Designing a Minibinder Against a Burkholderiales Oxidoreductase

The target is an oxidoreductase from a Burkholderiales bacterium.

Target sequence: MSTPILIQSRKPVPNRWRIREAEPSPGLPGEPTALAAGDLVPLALWKAVRERLAGPSHDLAARVGVLLSPEDDPYELRTDLHRLGAIAIRFPVFTDGRGYSAARLLRQQLGYRGLLMAVGDVLRDQLLLLERCGFDTFWLREDQNVIDALAAFDDFSDAYQAAAARVPLFARRQPRGETRP

Starting binder: GAEEEYEALSEDDQRFVRKALSRIGLFFLDNPDVEDPKEAFSDLRDLVFAAAEEVAGDNSEDLIAFLSDEENASEFLDFMFRILENFGGLFFR

The two are predicted to dock like this:
Amino acid sequence: MSTPILIQSRKPVPNRWRIREAEPSPGLPGEPTALAAGDLVPLALWKAVRERLAGPSHDLAARVGVLLSPEDDPYELRTDLHRLGAIAIRFPVFTDGRGYSAARLLRQQLGYRGLLMAVGDVLRDQLLLLERCGFDTFWLREDQNVIDALAAFDDFSDAYQAAAARVPLFARRQPRGETRP
Amino acid sequence: GAEEEYEALSEDDQRFVRKALSRIGLFFLDNPDVEDPKEAFSDLRDLVFAAAEEVAGDNSEDLIAFLSDEENASEFLDFMFRILENFGGLFFR
């Protein structure tokens, strides 16, 4: 079975992350080892176990990530940002914009500098917009081709700069500002 | 709403919409001084034309001609903005 591929900083890399679905158990306070390197841990589970990861297992936090759902408040991670290996934001559908806002909060207000991953309904056509919002790692929806999606970062990088505020690339006949806003 | 309208589109039309949304979103991130999208109507329409050319190539002439009608373009941009509202005010504040 082949290892899935992520796009990270515009390069294909093996996907060694796993999304955890396990719930905290009230009867298992001494089992922080239920987490392993590469786990993307739902926020609720992270909050239940994070203090037990402070002592001898401190380095494990650098090798796990926290998975945020759209309803989660990324501000709740503000005191953990310095030690987390990754934060993943789940997109249930690409039209759900809460993940874009969460990414900008983490990067711009909270100063998070680790891996910021988009997972779920992540499509090639949104990669540039996601990157501009602060994502650097992309776990594409399963029907997306990674090689094809890598090309999306260059689809219109030069053309976008030339056309986005002025004139379409293929129809450039007028300088910006003559008869159009 | 707009999500249901998007999901009812063909896969090719969905790709066109996604390309247009991406270009429009990037425009607002690069132009934070534009608070009312109607002030940028011509620029936004040009971005939609670029998305049409990218997706449809040789067949883009019909789509571009359709969107050159200001009423059609306005209705399409309104559809785009309804989808973008789901982005939590990231683009419209």

All structures and changes in binding described here are computed predictions rather than experimental observations.

1. The first candidate carries R18V and I83T. In the starting binder, R18 lies against target F94 and L123 and forms a salt bridge with D125, while binder I83 rests on target T95. The pair is expected to reduce affinity, so the starting design remains the incumbent. Both new residues keep those packing partners, but the binder shifts, and position 18 loses the salt bridge and a backbone hydrogen bond to target Q126. Valine's lack of charge is a plausible cause, although I83T may contribute.

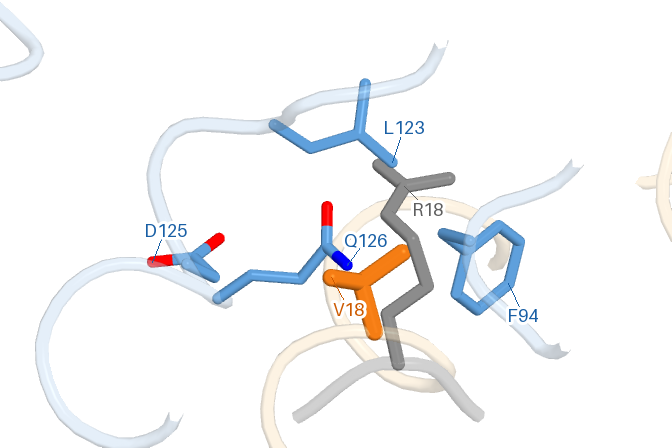
R18V beside target F94, L123, D125 and Q126, with the old side chain gray, the new one orange and target residues blue. The close-ups each come from a single predicted structure, whose polar contacts are dashed; a bond that most other predictions lack is treated as absent in the text.

2. Next come K19N, L47M and E53M. Binder K19 forms salt bridges with target D125 and D155 but sits near the positive R124; binder L47 and E53, in helix 3, make no lasting contact. Predicted affinity is essentially unchanged, and the incumbent stays. In a shifted arrangement, N19 hydrogen-bonds to target D125 and M53 reaches target Y160. These contacts, with relief from charge repulsion, may offset the lost salt bridges.

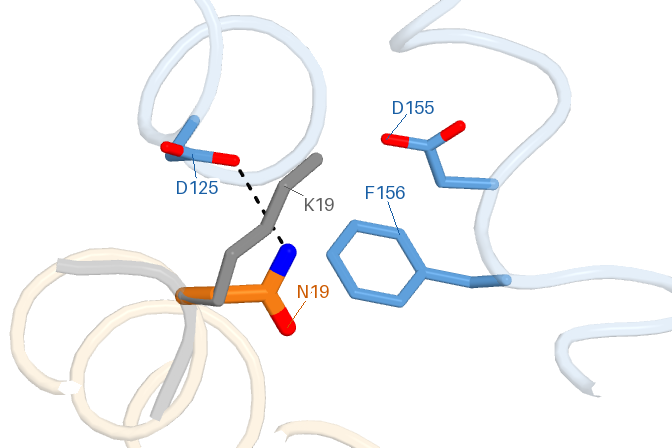
K19N near target D125, D155 and F156, with the old binder superimposed on the new pose.

3. R18L, R23I and L29Q all alter binder helix 2, where R18 pairs with target D125, R23 leans on target F156, and L29 meets target R104 and R132. The modelled interaction gets much weaker, and the candidate is dropped. It has no reliable placement on the target, so contacts cannot explain the loss. Removing a salt bridge and a hydrophobic contact together may be more than this helix tolerates.

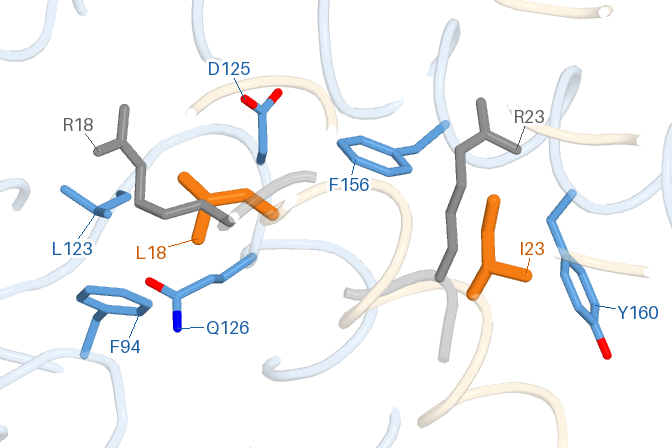
R18L and R23I with target F94, L123, D125, Q126, F156 and Y160.

4. This candidate combines L29Q with E39R and I64F. Of the original residues, only L29 consistently touches the target, at R104 and R132. A large reduction in affinity is expected, and the incumbent stands. The binder moves and Q29 only grazes that patch, while R39 and F64 find no steady partner. Leucine probably suits the hydrocarbon stems of the target arginines better than polar glutamine does, though the other mutations could disturb the binder's fold.

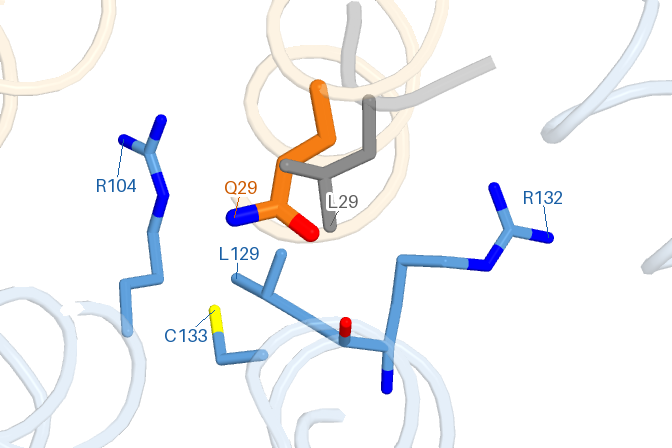
L29Q among target R104, L129, R132 and C133.

5. D30I, F49L and F91E are tried together. Binder D30 forms a salt bridge with target R132, F49 brushes target F170, and F91 lies on target L129. The modelled interaction weakens sharply, so none is kept. In the displaced binder, I30 meets target A164, L49 has no regular contact, and E91 makes a backbone hydrogen bond to target R104. Binder K19 also parts from target D125. The loss of charge pairing at both sites may explain much of the decline.

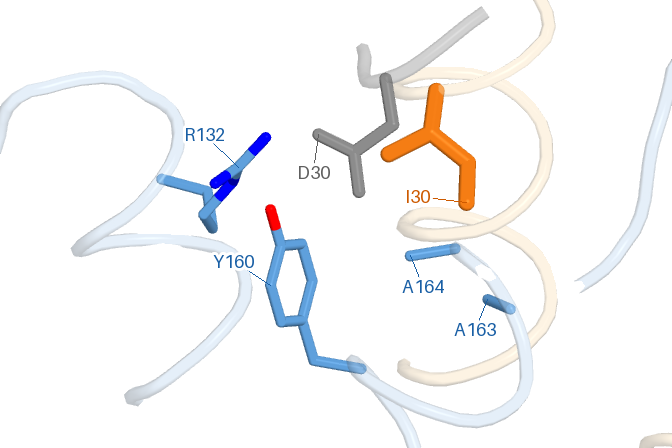
D30I with target R132, Y160, A163 and A164.

6. The mutations here are Y6H, R18Q and F27M. Binder Y6 and R18 both touch target F94, R18 also pairs with target D125, and F27 has no stable partner. This set is expected to reduce affinity greatly and is discarded. No dependable complex emerges, leaving the cause uncertain, but glutamine cannot supply arginine's charge and histidine offers the target phenylalanine a smaller, more polar ring.

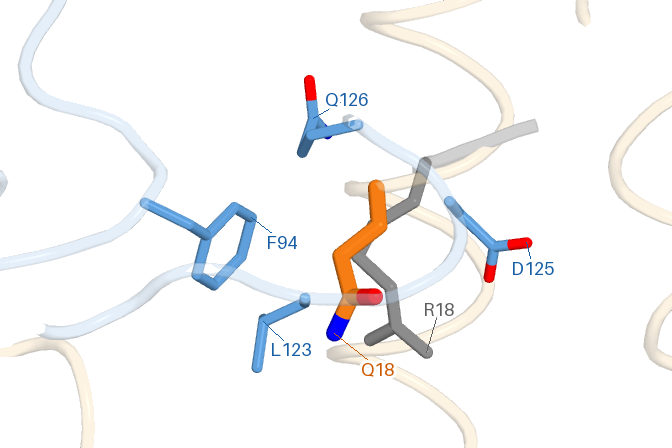
R18Q beside target F94, L123, D125 and Q126.

7. Y6W enlarges the binder ring that touches target F94, and K19N replaces the lysine paired with target D125 and D155. The modelled interaction gets weaker, leaving the incumbent in place. W6 still meets target F94 and N19 hydrogen-bonds to target D125, but the binder shifts, loosening R18 against target D125 and F87 against target G97. Since K19N is tolerated in candidate 2, the bulky tryptophan is the likelier cause, although neither mutation is tested alone.

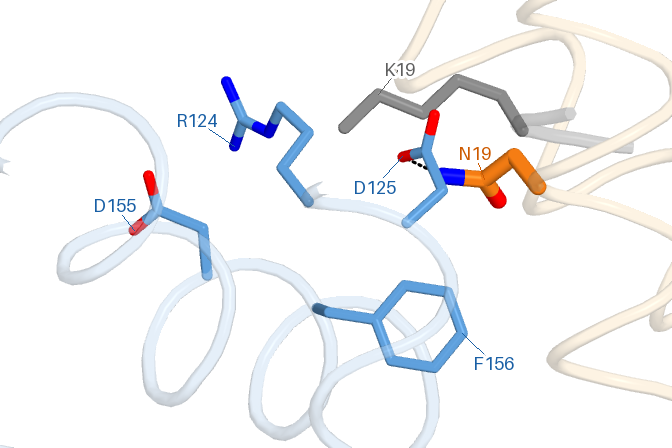
K19N with target R124, D125, D155 and F156.

8. This candidate introduces L47R, I83L and F87W. Binder L47 has no settled contact, I83 touches target T95, and the loop residue F87 lies across target T95, G97 and Y100. Expected affinity stays about level, and the mutations are not adopted. R47 remains unengaged and L83 only skims target T95. W87 keeps target G97 and Y100, hydrogen-bonds to the T95 backbone, and reaches L129 as binder F91 lets go of it. The site seems to accept another large aromatic ring, with gains and losses balancing.

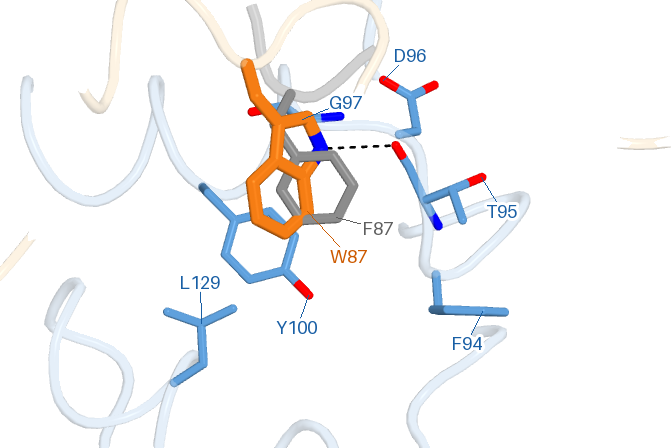
F87W among target F94, T95, D96, G97, Y100 and L129.

9. R15I and D46N change two peripheral binder residues: R15 makes glancing contact with target D125, and D46 has no persistent partner. The pair is expected to enhance affinity, and this candidate becomes the incumbent. The contacts do not explain the gain, since I15 and N46 are no more engaged than their predecessors and binder K19 loses its salt bridge to target D155. Removing two charges might act indirectly on the binder's helices.

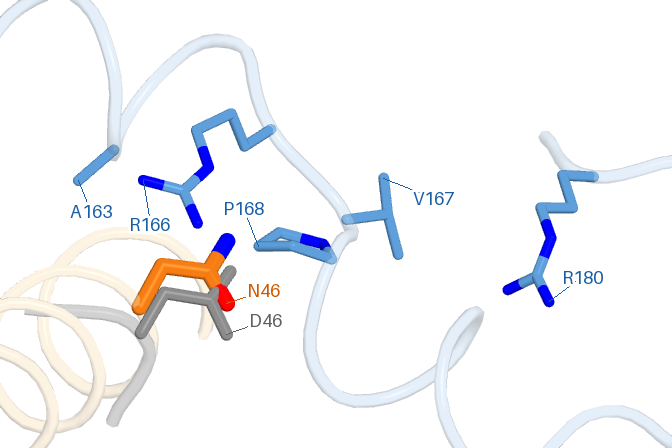
D46N with target A163, R166, V167, P168 and R180.

10. R18K, I83L and F87I are made on the new incumbent. There, R18 pairs with target D125, I83 touches target T95, and F87 covers target G97 and Y100. Predicted affinity falls, and the candidate is set aside. L83 and I87 keep their packing partners, but I87 lacks the former backbone hydrogen bond to target S101. K18 still lies along target F94 and L123 yet forms no salt bridge, suggesting that arginine's reach and shape matter as well as its charge.

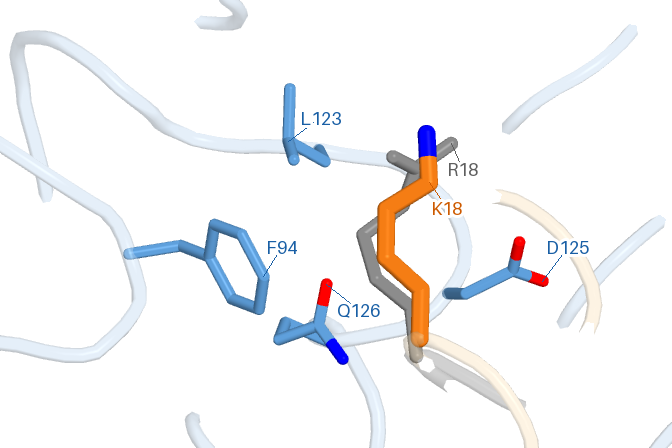
R18K beside target F94, L123, D125 and Q126.

11. The next mutations are L26W, F27M and F87V. Binder L26 nestles among target L128, L129, R132 and F156, F27 skims target Y160, and F87 rests on target G97 and Y100. The modelled interaction becomes far weaker, and the incumbent is retained. The binder cannot be placed with confidence, so its new contacts are unknown. Tryptophan may overfill the leucine site, while valine may be too small to replace a ring.

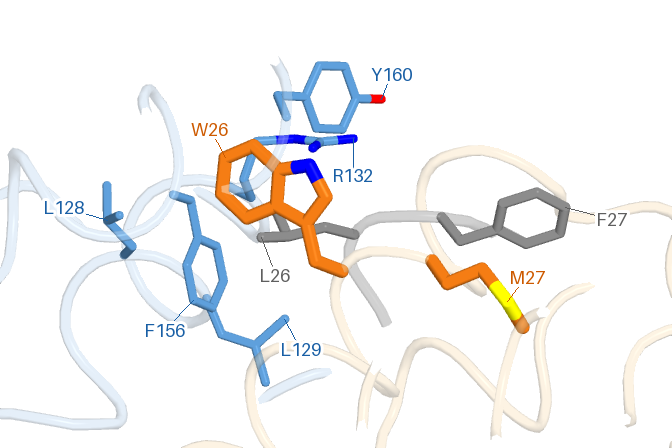
L26W and F27M with target L128, L129, R132, F156 and Y160.

12. S22T is paired with D43Q. Binder S22 hydrogen-bonds to the backbone of target D125 and touches F156, whereas binder D43 makes no regular contact. Little change in affinity is predicted, so neither mutation is carried forward. T22 preserves both interactions, and Q43 just reaches target R166. A small side chain bearing a hydroxyl appears sufficient at position 22.

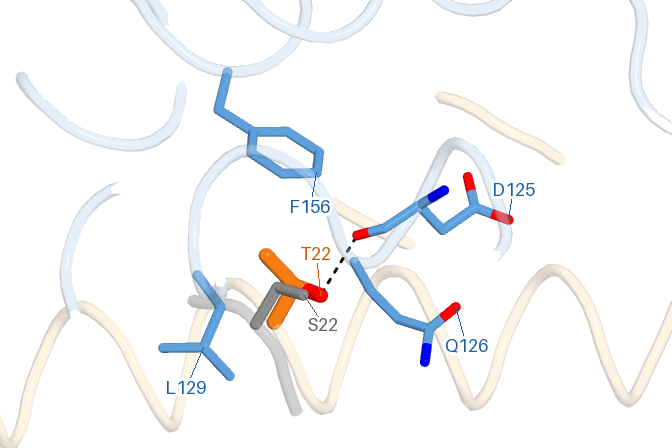
S22T near target D125, Q126, L129 and F156.

13. R18L, L21F and L26F again alter helix 2. Binder R18 pairs with target D125, L21 touches target F94, and L26 occupies the site formed by target L128, L129, R132 and F156. The combination is expected to reduce affinity substantially and is rejected. Both phenylalanines keep the old partners, and F21 adds target L129, but L18 loses target D125 and binder L29 loses target L129. Extra hydrophobic bulk apparently cannot replace the salt bridge and may crowd its neighbours.

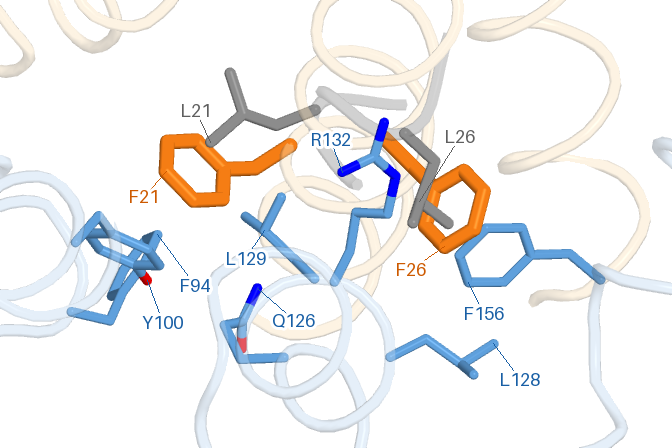
L26F and L21F among target F94, Y100, Q126, L128, L129, R132 and F156.

14. This candidate carries E54D, N86D and L90P. Binder E54 lightly contacts target D155, F156 and A159; N86 hydrogen-bonds to the target backbone at T95, G97 and R98; and L90 leans on target R104. The modelled interaction weakens, and the incumbent holds. The binder repositions, D86 loses those hydrogen bonds, and P90 meets target Y100 while binder F87 leaves it. D54 sits near the similarly charged target D155. Both repulsion and a loop distorted by proline could contribute.

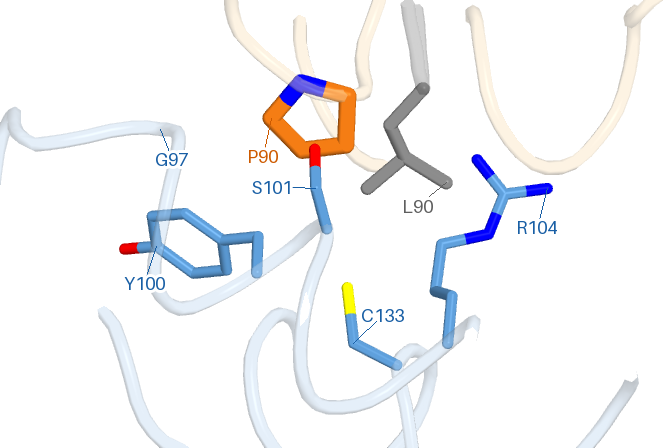
L90P with target G97, Y100, S101, R104 and C133.

15. L29V and F87G both make binder residues smaller. L29 spans target R104, L129 and R132, and F87 covers target G97 and Y100. Affinity is expected to drop steeply, so the pair is abandoned. V29 retains only target R132, G87 scarcely reaches target R98, and binder N86 loses its backbone bond to that residue. Lost hydrophobic coverage is the probable reason, perhaps compounded by glycine's flexibility.

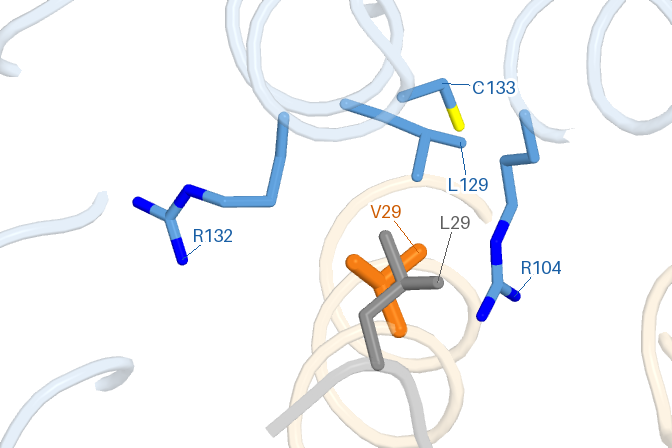
L29V among target R104, L129, R132 and C133.

16. A2L and E3Q, in helix 1, are combined with R23Y. Binder A2 has no steady partner, E3 brushes target V93 and T95, and R23 touches target A159. The modelled interaction gets stronger, and all three mutations enter the incumbent. As the binder resettles, L2 lies on target T95, while Q3 touches target V93 and hydrogen-bonds to the backbone and side chain of T95. Y23 meets target F156 and Y160, and binder L47 reaches target A163 and V167. The gain plausibly reflects this wider interface, though no single mutation can be credited.

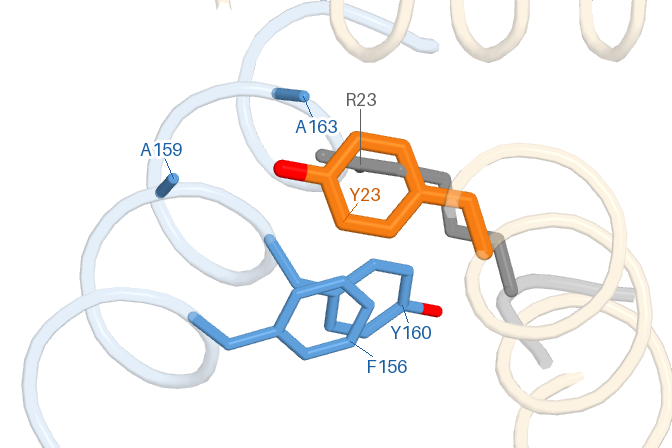
R23Y with target F156, A159, Y160 and A163.

17. K19S, S22T and N86S exchange polar binder residues. K19 forms a salt bridge with target D125, S22 hydrogen-bonds to target D125 and Q126, and N86 binds the target backbone at T95, G97 and R98. The modelled interaction is about as strong as before, and the incumbent remains. S19 gives up the salt bridge but still touches target F156, T22 keeps the bond to target D125, and S86 engages the same backbone stretch. Preserved hydrogen bonding seems to matter more here than the charge at position 19.

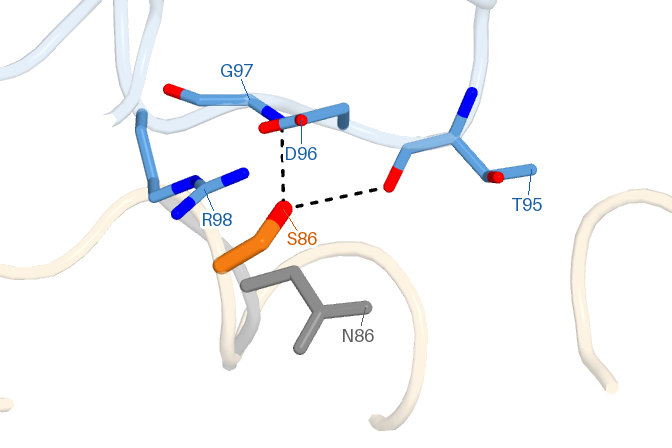
N86S beside target T95, D96, G97 and R98.

The best design overall is candidate 16, which carries A2L, E3Q, R15I, R23Y and D46N. Its interface is modelled with confidence, and its predicted affinity is far greater than that of the starting binder.

Final binder: GLQEEYEALSEDDQIFVRKALSYIGLFFLDNPDVEDPKEAFSDLRNLVFAAAEEVAGDNSEDLIAFLSDEENASEFLDFMFRILENFGGLFFR

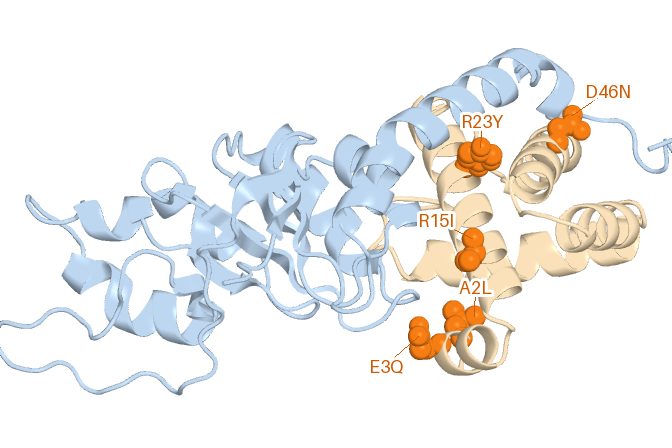
The final complex, with the target pale blue, the binder pale orange and side chains that differ from the start shown as orange spheres.

The predictions favor a binder anchored by helix 2. Position 18 is best served by arginine, which lies along target F94 and L123 while pairing with D125. Binder position 22 suits serine or threonine, position 26 a leucine against target L128 and L129, and position 30 an aspartate facing target R132. Leucine also appears preferable at binder position 29, although it is not a steady contact in the final complex. Near the binder's C-terminus, asparagine or serine at 86 can bond to the target backbone, a large aromatic at 87 covers target G97 and Y100, and leucine at 90 meets target R104.

Around this core, the predictions favor binder L2 and Q3 against the target's V93–T95 loop, together with Y23 against target F156 and Y160. They disfavor candidates that replace binder R18, enlarge L26, shrink F87, exchange Y6 for histidine or tryptophan, make L29 shorter or polar, or combine aspartate at 86 with proline at 90. Because every candidate changes several residues, each preference remains an inference from combinations.